A lone aspartate, the only acidic residue in a site built largely from strands and loops, sits among the hydrophobic side chains that an antibody Fv covers on Phage Tail Protein X from Acidaminococcaceae. All structures and effects described here come from computation, not from experiment.

The target sequence is: MAKTYYTIQGDMWDGIAKKLYDDESGVNALLEVNQQYADIVVFPAGIILDVPDYEKPTPTSLLPPWRR

The starting Fv is: VH: QVQLVESGGGVVRPGRSLRLSCAASGFTFSSSNMNWVRQAPGKGLEWVAYILAVLGLKYYRDSVKGRFTISRDDSKNTLYLQMNSLRTEDTAVYYCARDLIIQTEPLFVTDIMDVWGLGTTVTVSS VL: DIVMTQSPLSLSVTPGEPASISCRSSQSPQETGYPINRDWYLQKPGHSPQLLIYLISDRFSGVPDRFSGSGSGTEYTLKISRVEAEDVGVYYCMQRVGNRITFGQGTKLEIK

Backbone model:
Amino acid sequence: MAKTYYTIQGDMWDGIAKKLYDDESGVNALLEVNQQYADIVVFPAGIILDVPDYEKPTPTSLLPPWRR
Amino acid sequence: QVQLVESGGGVVRPGRSLRLSCAASGFTFSSSNMNWVRQAPGKGLEWVAYILAVLGLKYYRDSVKGRFTISRDDSKNTLYLQMNSLRTEDTAVYYCARDLIIQTEPLFVTDIMDVWGLGTTVTVSS
Amino acid sequence: DIVMTQSPLSLSVTPGEPASISCRSSQSPQETGYPINRDWYLQKPGHSPQLLIYLISDRFSGVPDRFSGSGSGTEYTLKISRVEAEDVGVYYCMQRVGNRITFGQGTKLEIK
Repeated sequence: MAKTYYTIQGDMWDGIAKKLYDDESGVNALLEVNQQYADIVVFPAGIILDVPDYEKPTPTSLLPPWRR
Repeated sequence: QVQLVESGGGVVRPGRSLRLSCAASGFTFSSSNMNWVRQAPGKGLEWVAYILAVLGLKYYRDSVKGRFTISRDDSKNTLYLQMNSLRTEDTAVYYCARDLIIQTEPLFVTDIMDVWGLGTTVTVSS
Repeated sequence: DIVMTQSPLSLSVTPGEPASISCRSSQSPQETGYPINRDWYLQKPGHSPQLLIYLISDRFSGVPDRFSGSGSGTEYTLKISRVEAEDVGVYYCMQRVGNRITFGQGTKLEIK
């Protein structure tokens, strides 16, 4: 379900992705729909970001060795 | 009482300019995002422009980009729309509307246009 | 460019009967991984617009429970379970995708 995030002072792209998706790699999904803010490094409070659906992939490095 | 009052409309020829004002009262204007929405005679609603309270970031519909400028003066609680190079298709009633941010879940919000003004009429004709 | 298409464009309803208005976004569900705010507005004759439903199905303060919203993907519906005379006006769907706000073309509701 698509949602909208309201930034807080000091937010950064990777920290936002970690909050929303538990995965800093989710930054790419966020940027795809929020390209107008791509130049912001440190967010002020009050920017409204679109939050697309994103699923954290299961990384092979987290699998037990016999399942790699 | 939350109120928005537009002014500055009039009759002008194509190619001329007008500046619309929207006087706000009854809420903290400096922290509110604001919209301009227009409605041509006998037609539907058409979003024109949006300005964020933070950083003064501005967004426009494509057909007015480069001709219209949305701005705000927080010391006067006033939203503006500077309309340059006016065309006959810009003829409309222009409304200002306030965004209200609603928290829907701990990390998520939505915004709604909860308060609208009564509008000011712009007529662009030869 | 997103187009919102409402159906029907005009509706004539006997008082007390239900009404249903649909709105379709031109973007497919695959293109709209975006968070999509879906609202419904009513403009009564001679008045500025007023919000009825936000976030697809949430009624705004003071809106009677005979109004309900539903939908998913590209299709959204406003239902009025029993139309009253005060419901006359033009209904607009609206969505925000990114920095763009788009209204449907409107559905005029009249009483027979």

HC and LC mark the antibody's heavy and light chains, and residues without a prefix belong to the target. Numbering runs sequentially along each chain and follows no antibody scheme.

At the start, CDR-H3 lies along the target strand from Lys3 to Tyr6 and reaches the helix at Leu20. CDR-H2 covers Gln36, Tyr37, Pro44 and Ile47, while CDR-L1 and CDR-L3 meet at the aspartate, Asp50. Each design is made from, and compared with, the best one so far, called the parent.

When HC Val109Ala and LC Asn37Ser are applied, binding is predicted to weaken. In the parent, HC Val109 pairs its backbone with that of Thr4 and rests against Thr4 and Tyr6, while LC Asn37 only grazes Thr4. The variant cannot be placed reliably, so lost packing is only a guess at the cause.

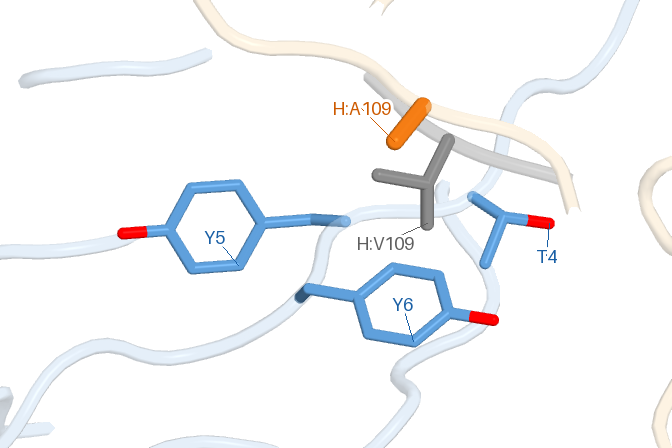
HC Val109Ala beside Thr4, Tyr5 and Tyr6, with the old side chain gray, the new one orange and target residues blue. Here and below, any dashes link polar atoms that lie close in one sampled model; the text follows the consensus of the predictions, so the two can differ.

HC Asp111Gln versus the parent gives the predicted advantage to the variant. This CDR-H3 residue hardly reaches Ile48 as an aspartate but packs against it as a glutamine. A longer, uncharged side chain is probably easier to bury beside a hydrophobic one. This design becomes the parent.

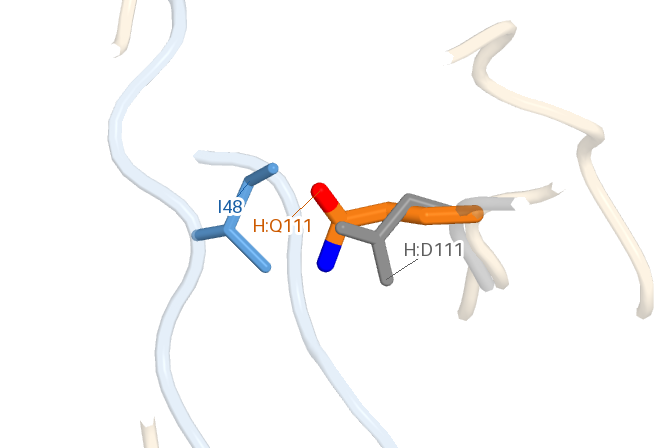
HC Asp111Gln beside Ile48.

Binding-wise, the HC Phe108Leu variant is predicted to be impaired. The parent's ring, in CDR-H3, sits among Lys3, Leu20 and Val51, bridging two strands and a helix. Leucine may be too small to span them, although the model gives no dependable arrangement to check.

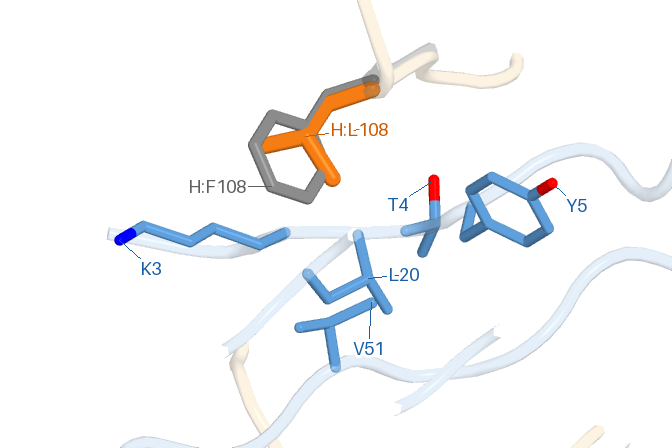
HC Phe108Leu with Lys3, Leu20 and Val51.

Once LC Pro35Gln is made, the antibody is expected to grip more tightly than the parent. The CDR-L1 proline lies against Ala2 and Asp50. Glutamine instead leans on Lys3, hydrogen bonds to Thr4 and makes a backbone hydrogen bond to Asp50. Proline has no donor to offer these strands, so the new polar contacts plausibly explain the gain. The mutation is carried forward.

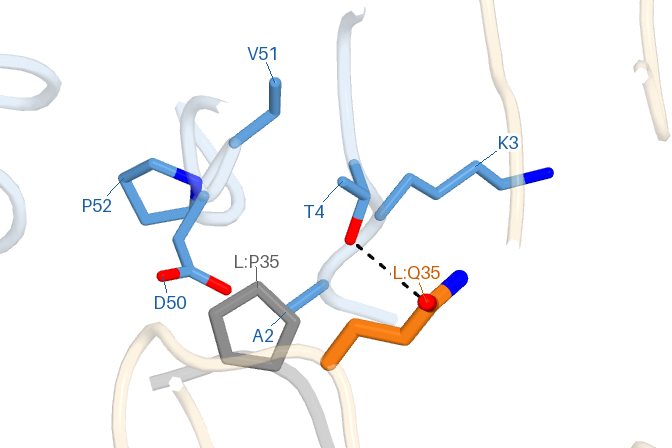
LC Pro35Gln with Ala2, Lys3, Thr4 and Asp50.

When HC Gln111Tyr and LC Gln35Trp are applied, predicted binding weakens sharply. Large aromatics replace the glutamine on Ile48 and the one that engages Lys3, Thr4 and Asp50. No trustworthy complex emerges, and this pair alone cannot show which mutation does the harm.

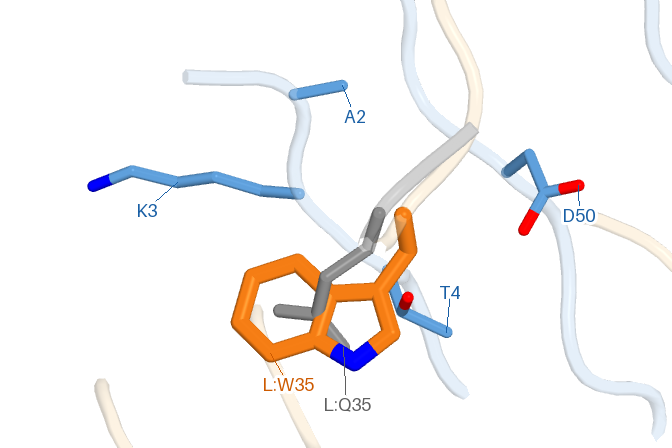
LC Gln35Trp with Ala2, Lys3, Thr4 and Asp50.

Setting HC Ile101Pro with LC Gly98Ala against the parent gives the parent a large computed advantage. HC Ile101 in CDR-H3 normally rests on Tyr6, and LC Gly98 in CDR-L3 just brushes Asp50. Both mutations restrict the backbone and might distort their loops, but the variant's position is too uncertain to tell.

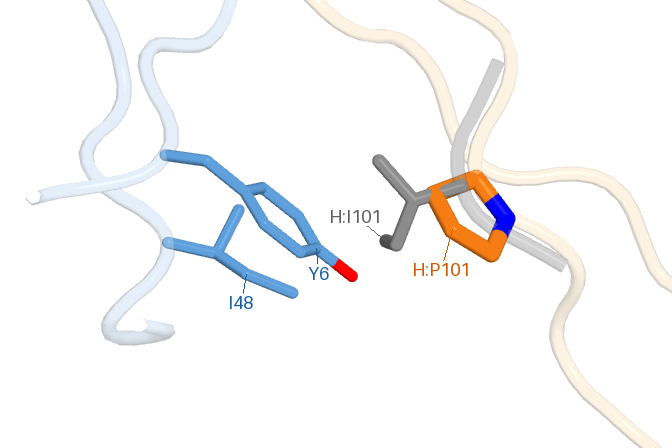
HC Ile101Pro near Tyr6 and Ile48.

In modelled binding, the HC Ile101Phe variant is severely impaired. With no reliable placement, it is unclear whether the ring inherits isoleucine's contact with Tyr6. Since phenylalanine is also hydrophobic, the result suggests that shape matters here.

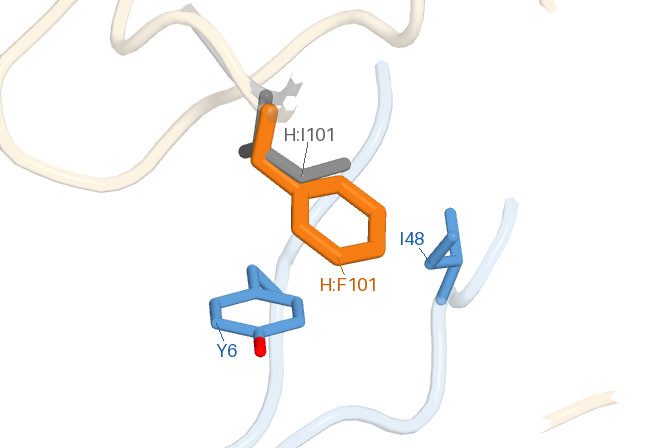
HC Ile101Phe near Tyr6 and Ile48.

Once LC Gly33Met and LC Tyr34Asp are made in CDR-L1, the antibody is expected to hold far more loosely than the parent. Methionine settles on Val33, which glycine only skims. Aspartate, however, loses the tyrosine's packing against Val33 and Asp50 and finds no lasting partner, and LC Gln35 loses its bond to Thr4. New contacts from LC Leu55 to Met1 and LC Gly98 to Asp50 do not compensate. Repulsion from Asp50 may contribute.

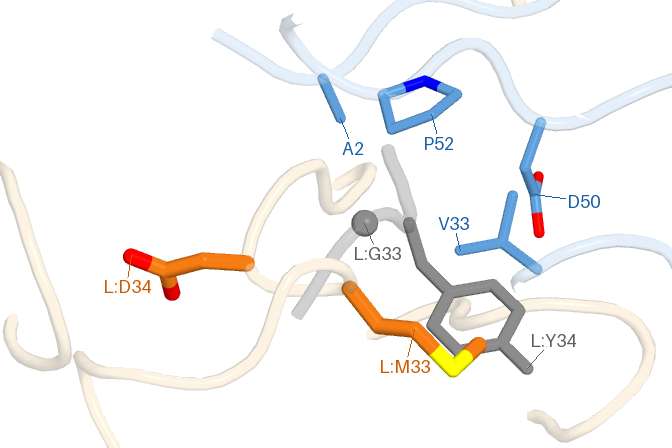
LC Gly33Met and LC Tyr34Asp with Ala2, Val33, Asp50 and Pro52.

When LC Gln35Trp is applied alone, binding is predicted to weaken greatly. Tryptophan lies against Met1, Ala2 and Val51 and hydrogen bonds to the Val51 backbone, but gives up glutamine's contacts with Lys3, Thr4 and Asp50. That polar fit appears to be worth more than added bulk. This mutation could account for the earlier result with HC Gln111Tyr, whose own effect remains unknown.

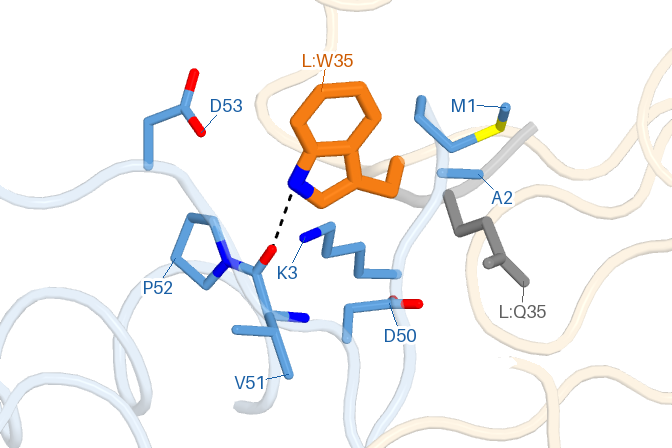
LC Gln35Trp with Met1, Ala2, Lys3, Asp50 and Val51.

HC Leu55Val with HC Leu107Tyr, weighed against the parent, leaves the predicted advantage with the parent. In CDR-H2, valine keeps Pro44 and adds Ile47, while in CDR-H3 tyrosine keeps Lys19 and Leu20 and adds Tyr5. Yet the antibody shifts, and HC Val54 comes away from Pro44, Gly46 and Ile47. That loss may outweigh the local gains.

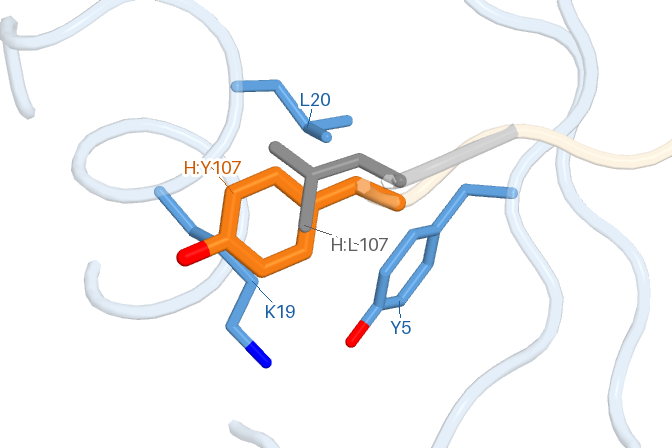
HC Leu107Tyr with Tyr5, Lys19 and Leu20.

Binding-wise, the variant with HC Leu52Glu and LC Asn99Arg is predicted to be greatly improved. In CDR-H2, leucine scarcely meets Tyr37 and Gly46, whereas glutamate packs against Tyr37 and hydrogen bonds to it. In CDR-L3, an asparagine that only grazes Gln36 becomes an arginine that lies along Ile48, bonds to its backbone and forms a salt bridge with Asp50. Both longer side chains seem to reach polar partners that suit them, though their shares cannot be separated. Both join the parent.

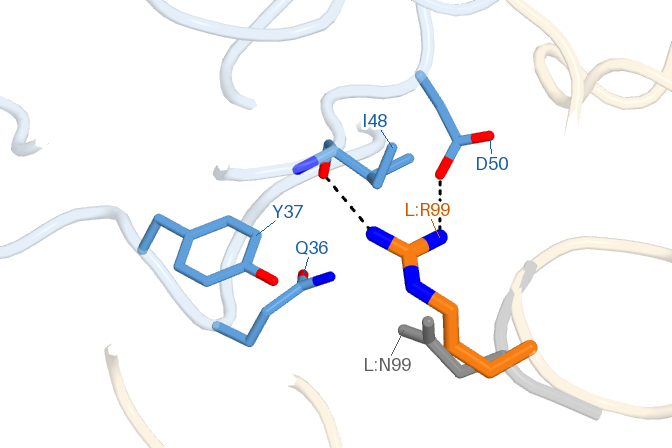
LC Asn99Arg with Gln36, Tyr37, Ile48 and Asp50.

Once HC Glu52Met and HC Val109Phe are made, the expected grip is looser than the parent's. Methionine trades the Tyr37 contacts for packing against Ile47. Phenylalanine retains the backbone pairing with Thr4, but its side chain covers Tyr5 and Tyr6 in place of Thr4 and Tyr6. Either the lost hydrogen bond or the altered fit along the strand could be responsible.

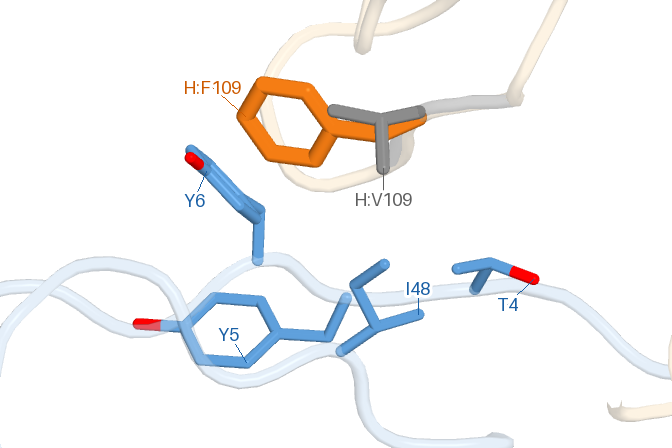
HC Val109Phe with Thr4, Tyr5, Tyr6 and Ile48.

When HC Leu55Trp and HC Val109Asp are applied, computed binding falls steeply. Tryptophan keeps Tyr37 and Ile47 and adds Ile40. Aspartate keeps the backbone pairing and the Tyr6 contact and gains a bond to the Tyr6 backbone, but no longer packs against Thr4. The contacts hardly explain so large a drop, and the cost of burying a charge is one possibility.

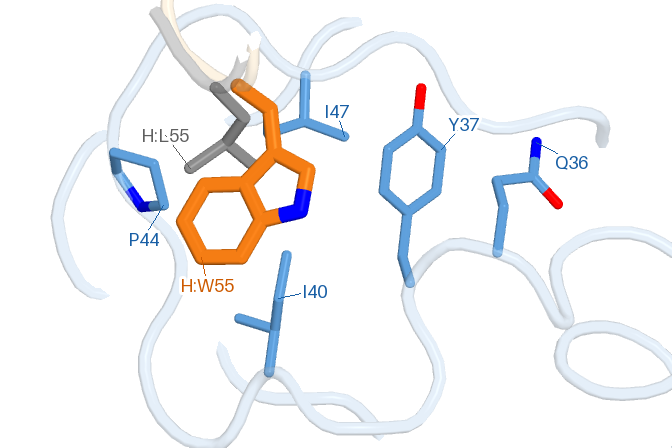
HC Leu55Trp with Tyr37, Ile40, Pro44 and Ile47.

HC Leu107Trp with HC Val109Ser versus the parent gives the parent a wide predicted lead. Tryptophan adds Tyr5 to leucine's contacts with Lys19 and Leu20. Serine preserves the backbone pairing but loses valine's packing against Thr4 and Tyr6. Pairing alone may be insufficient, although the bulkier HC Trp107 could also be at fault.

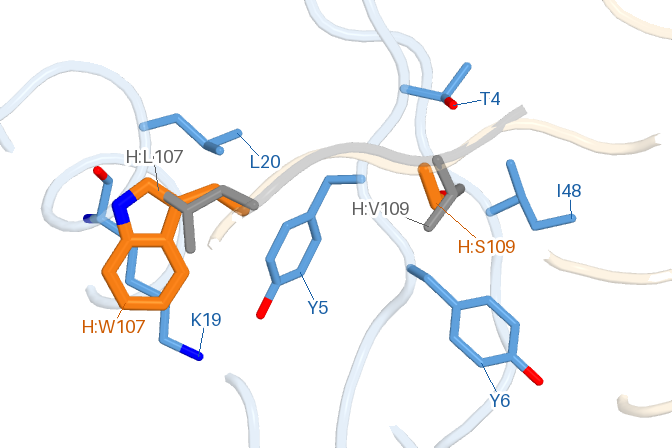
HC Val109Ser and HC Leu107Trp with Thr4, Tyr5, Tyr6, Lys19 and Leu20.

In predicted binding, the variant with HC Leu57Gly and HC Phe108Leu is badly impaired. The CDR-H2 position lets go of Gln36 and Tyr37, and the CDR-H3 position of Lys3, Leu20 and Val51. The antibody moves, breaking the HC Glu105 salt bridge to Lys3 and the LC Gln35 bond to Thr4. The two larger side chains probably help hold these polar contacts in register.

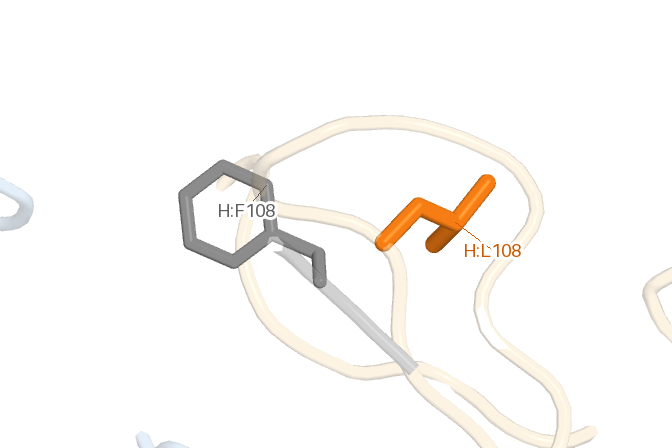
HC Phe108Leu, with the parent laid onto the variant's pose.

Once HC Glu52Arg is made, the antibody is expected to grip more loosely than the parent. Arginine still hydrogen bonds to Tyr37, but moves its packing to Ile48 and bonds to that residue's backbone. LC Arg99 loses those same Ile48 contacts and picks up a bond to Gln36. The two arginines appear to compete for one spot, perhaps also repelling each other.

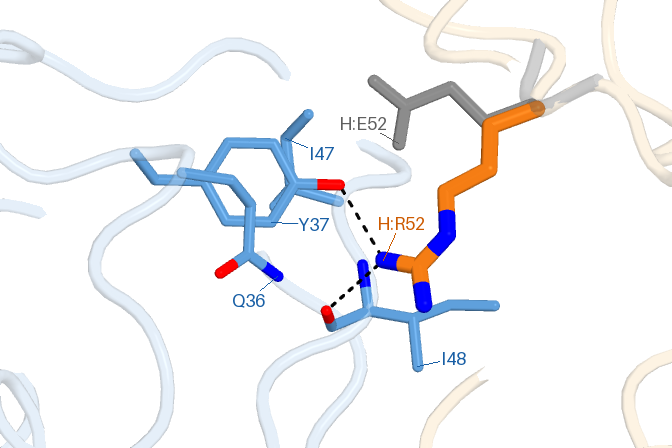
HC Glu52Arg with Gln36, Tyr37, Ile47 and Ile48.

The best design overall carries HC Leu52Glu, HC Asp111Gln, LC Pro35Gln and LC Asn99Arg. It is predicted to bind far better than the start, and its interface is modelled with confidence.

Its sequence is: VH: QVQLVESGGGVVRPGRSLRLSCAASGFTFSSSNMNWVRQAPGKGLEWVAYIEAVLGLKYYRDSVKGRFTISRDDSKNTLYLQMNSLRTEDTAVYYCARDLIIQTEPLFVTQIMDVWGLGTTVTVSS VL: DIVMTQSPLSLSVTPGEPASISCRSSQSPQETGYQINRDWYLQKPGHSPQLLIYLISDRFSGVPDRFSGSGSGTEYTLKISRVEAEDVGVYYCMQRVGRRITFGQGTKLEIK

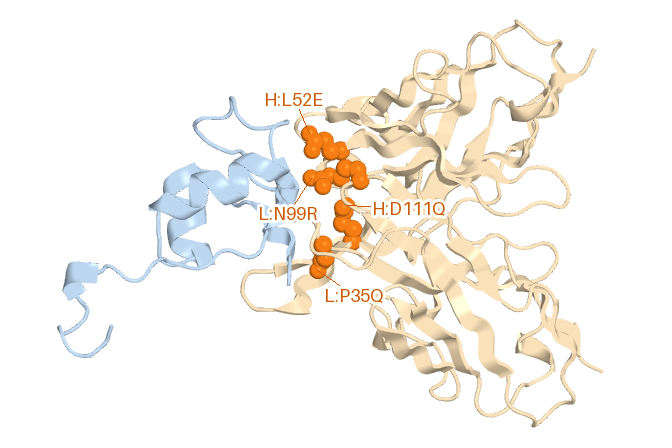
The whole final complex, with the target pale blue, the antibody pale orange and side chains that differ from the start as orange spheres.

The predictions favor a binder that fits hydrophobic CDR-H3 side chains closely to the target's first strand and neighboring helix. That means an aromatic HC Phe108 among Lys3, Leu20 and Val51, a branched HC Ile101 on Tyr6 and, judging only from paired mutations, a compact HC Val109 on Thr4 and Tyr6. Around this core they favor long polar side chains: HC Glu52 for Tyr37, neutral HC Gln111 against Ile48, LC Gln35 for Thr4, and LC Arg99 for Asp50 and the Ile48 backbone.

They disfavor shrinking HC Phe108, putting large rings at HC 101 or LC 35, and placing a competing arginine at HC 52. Paired mutations also argue, less firmly, for keeping LC Tyr34 and the leucines at HC 55, 57 and 107. On this target, bulk that adds new contacts while displacing established ones tends to lower predicted binding.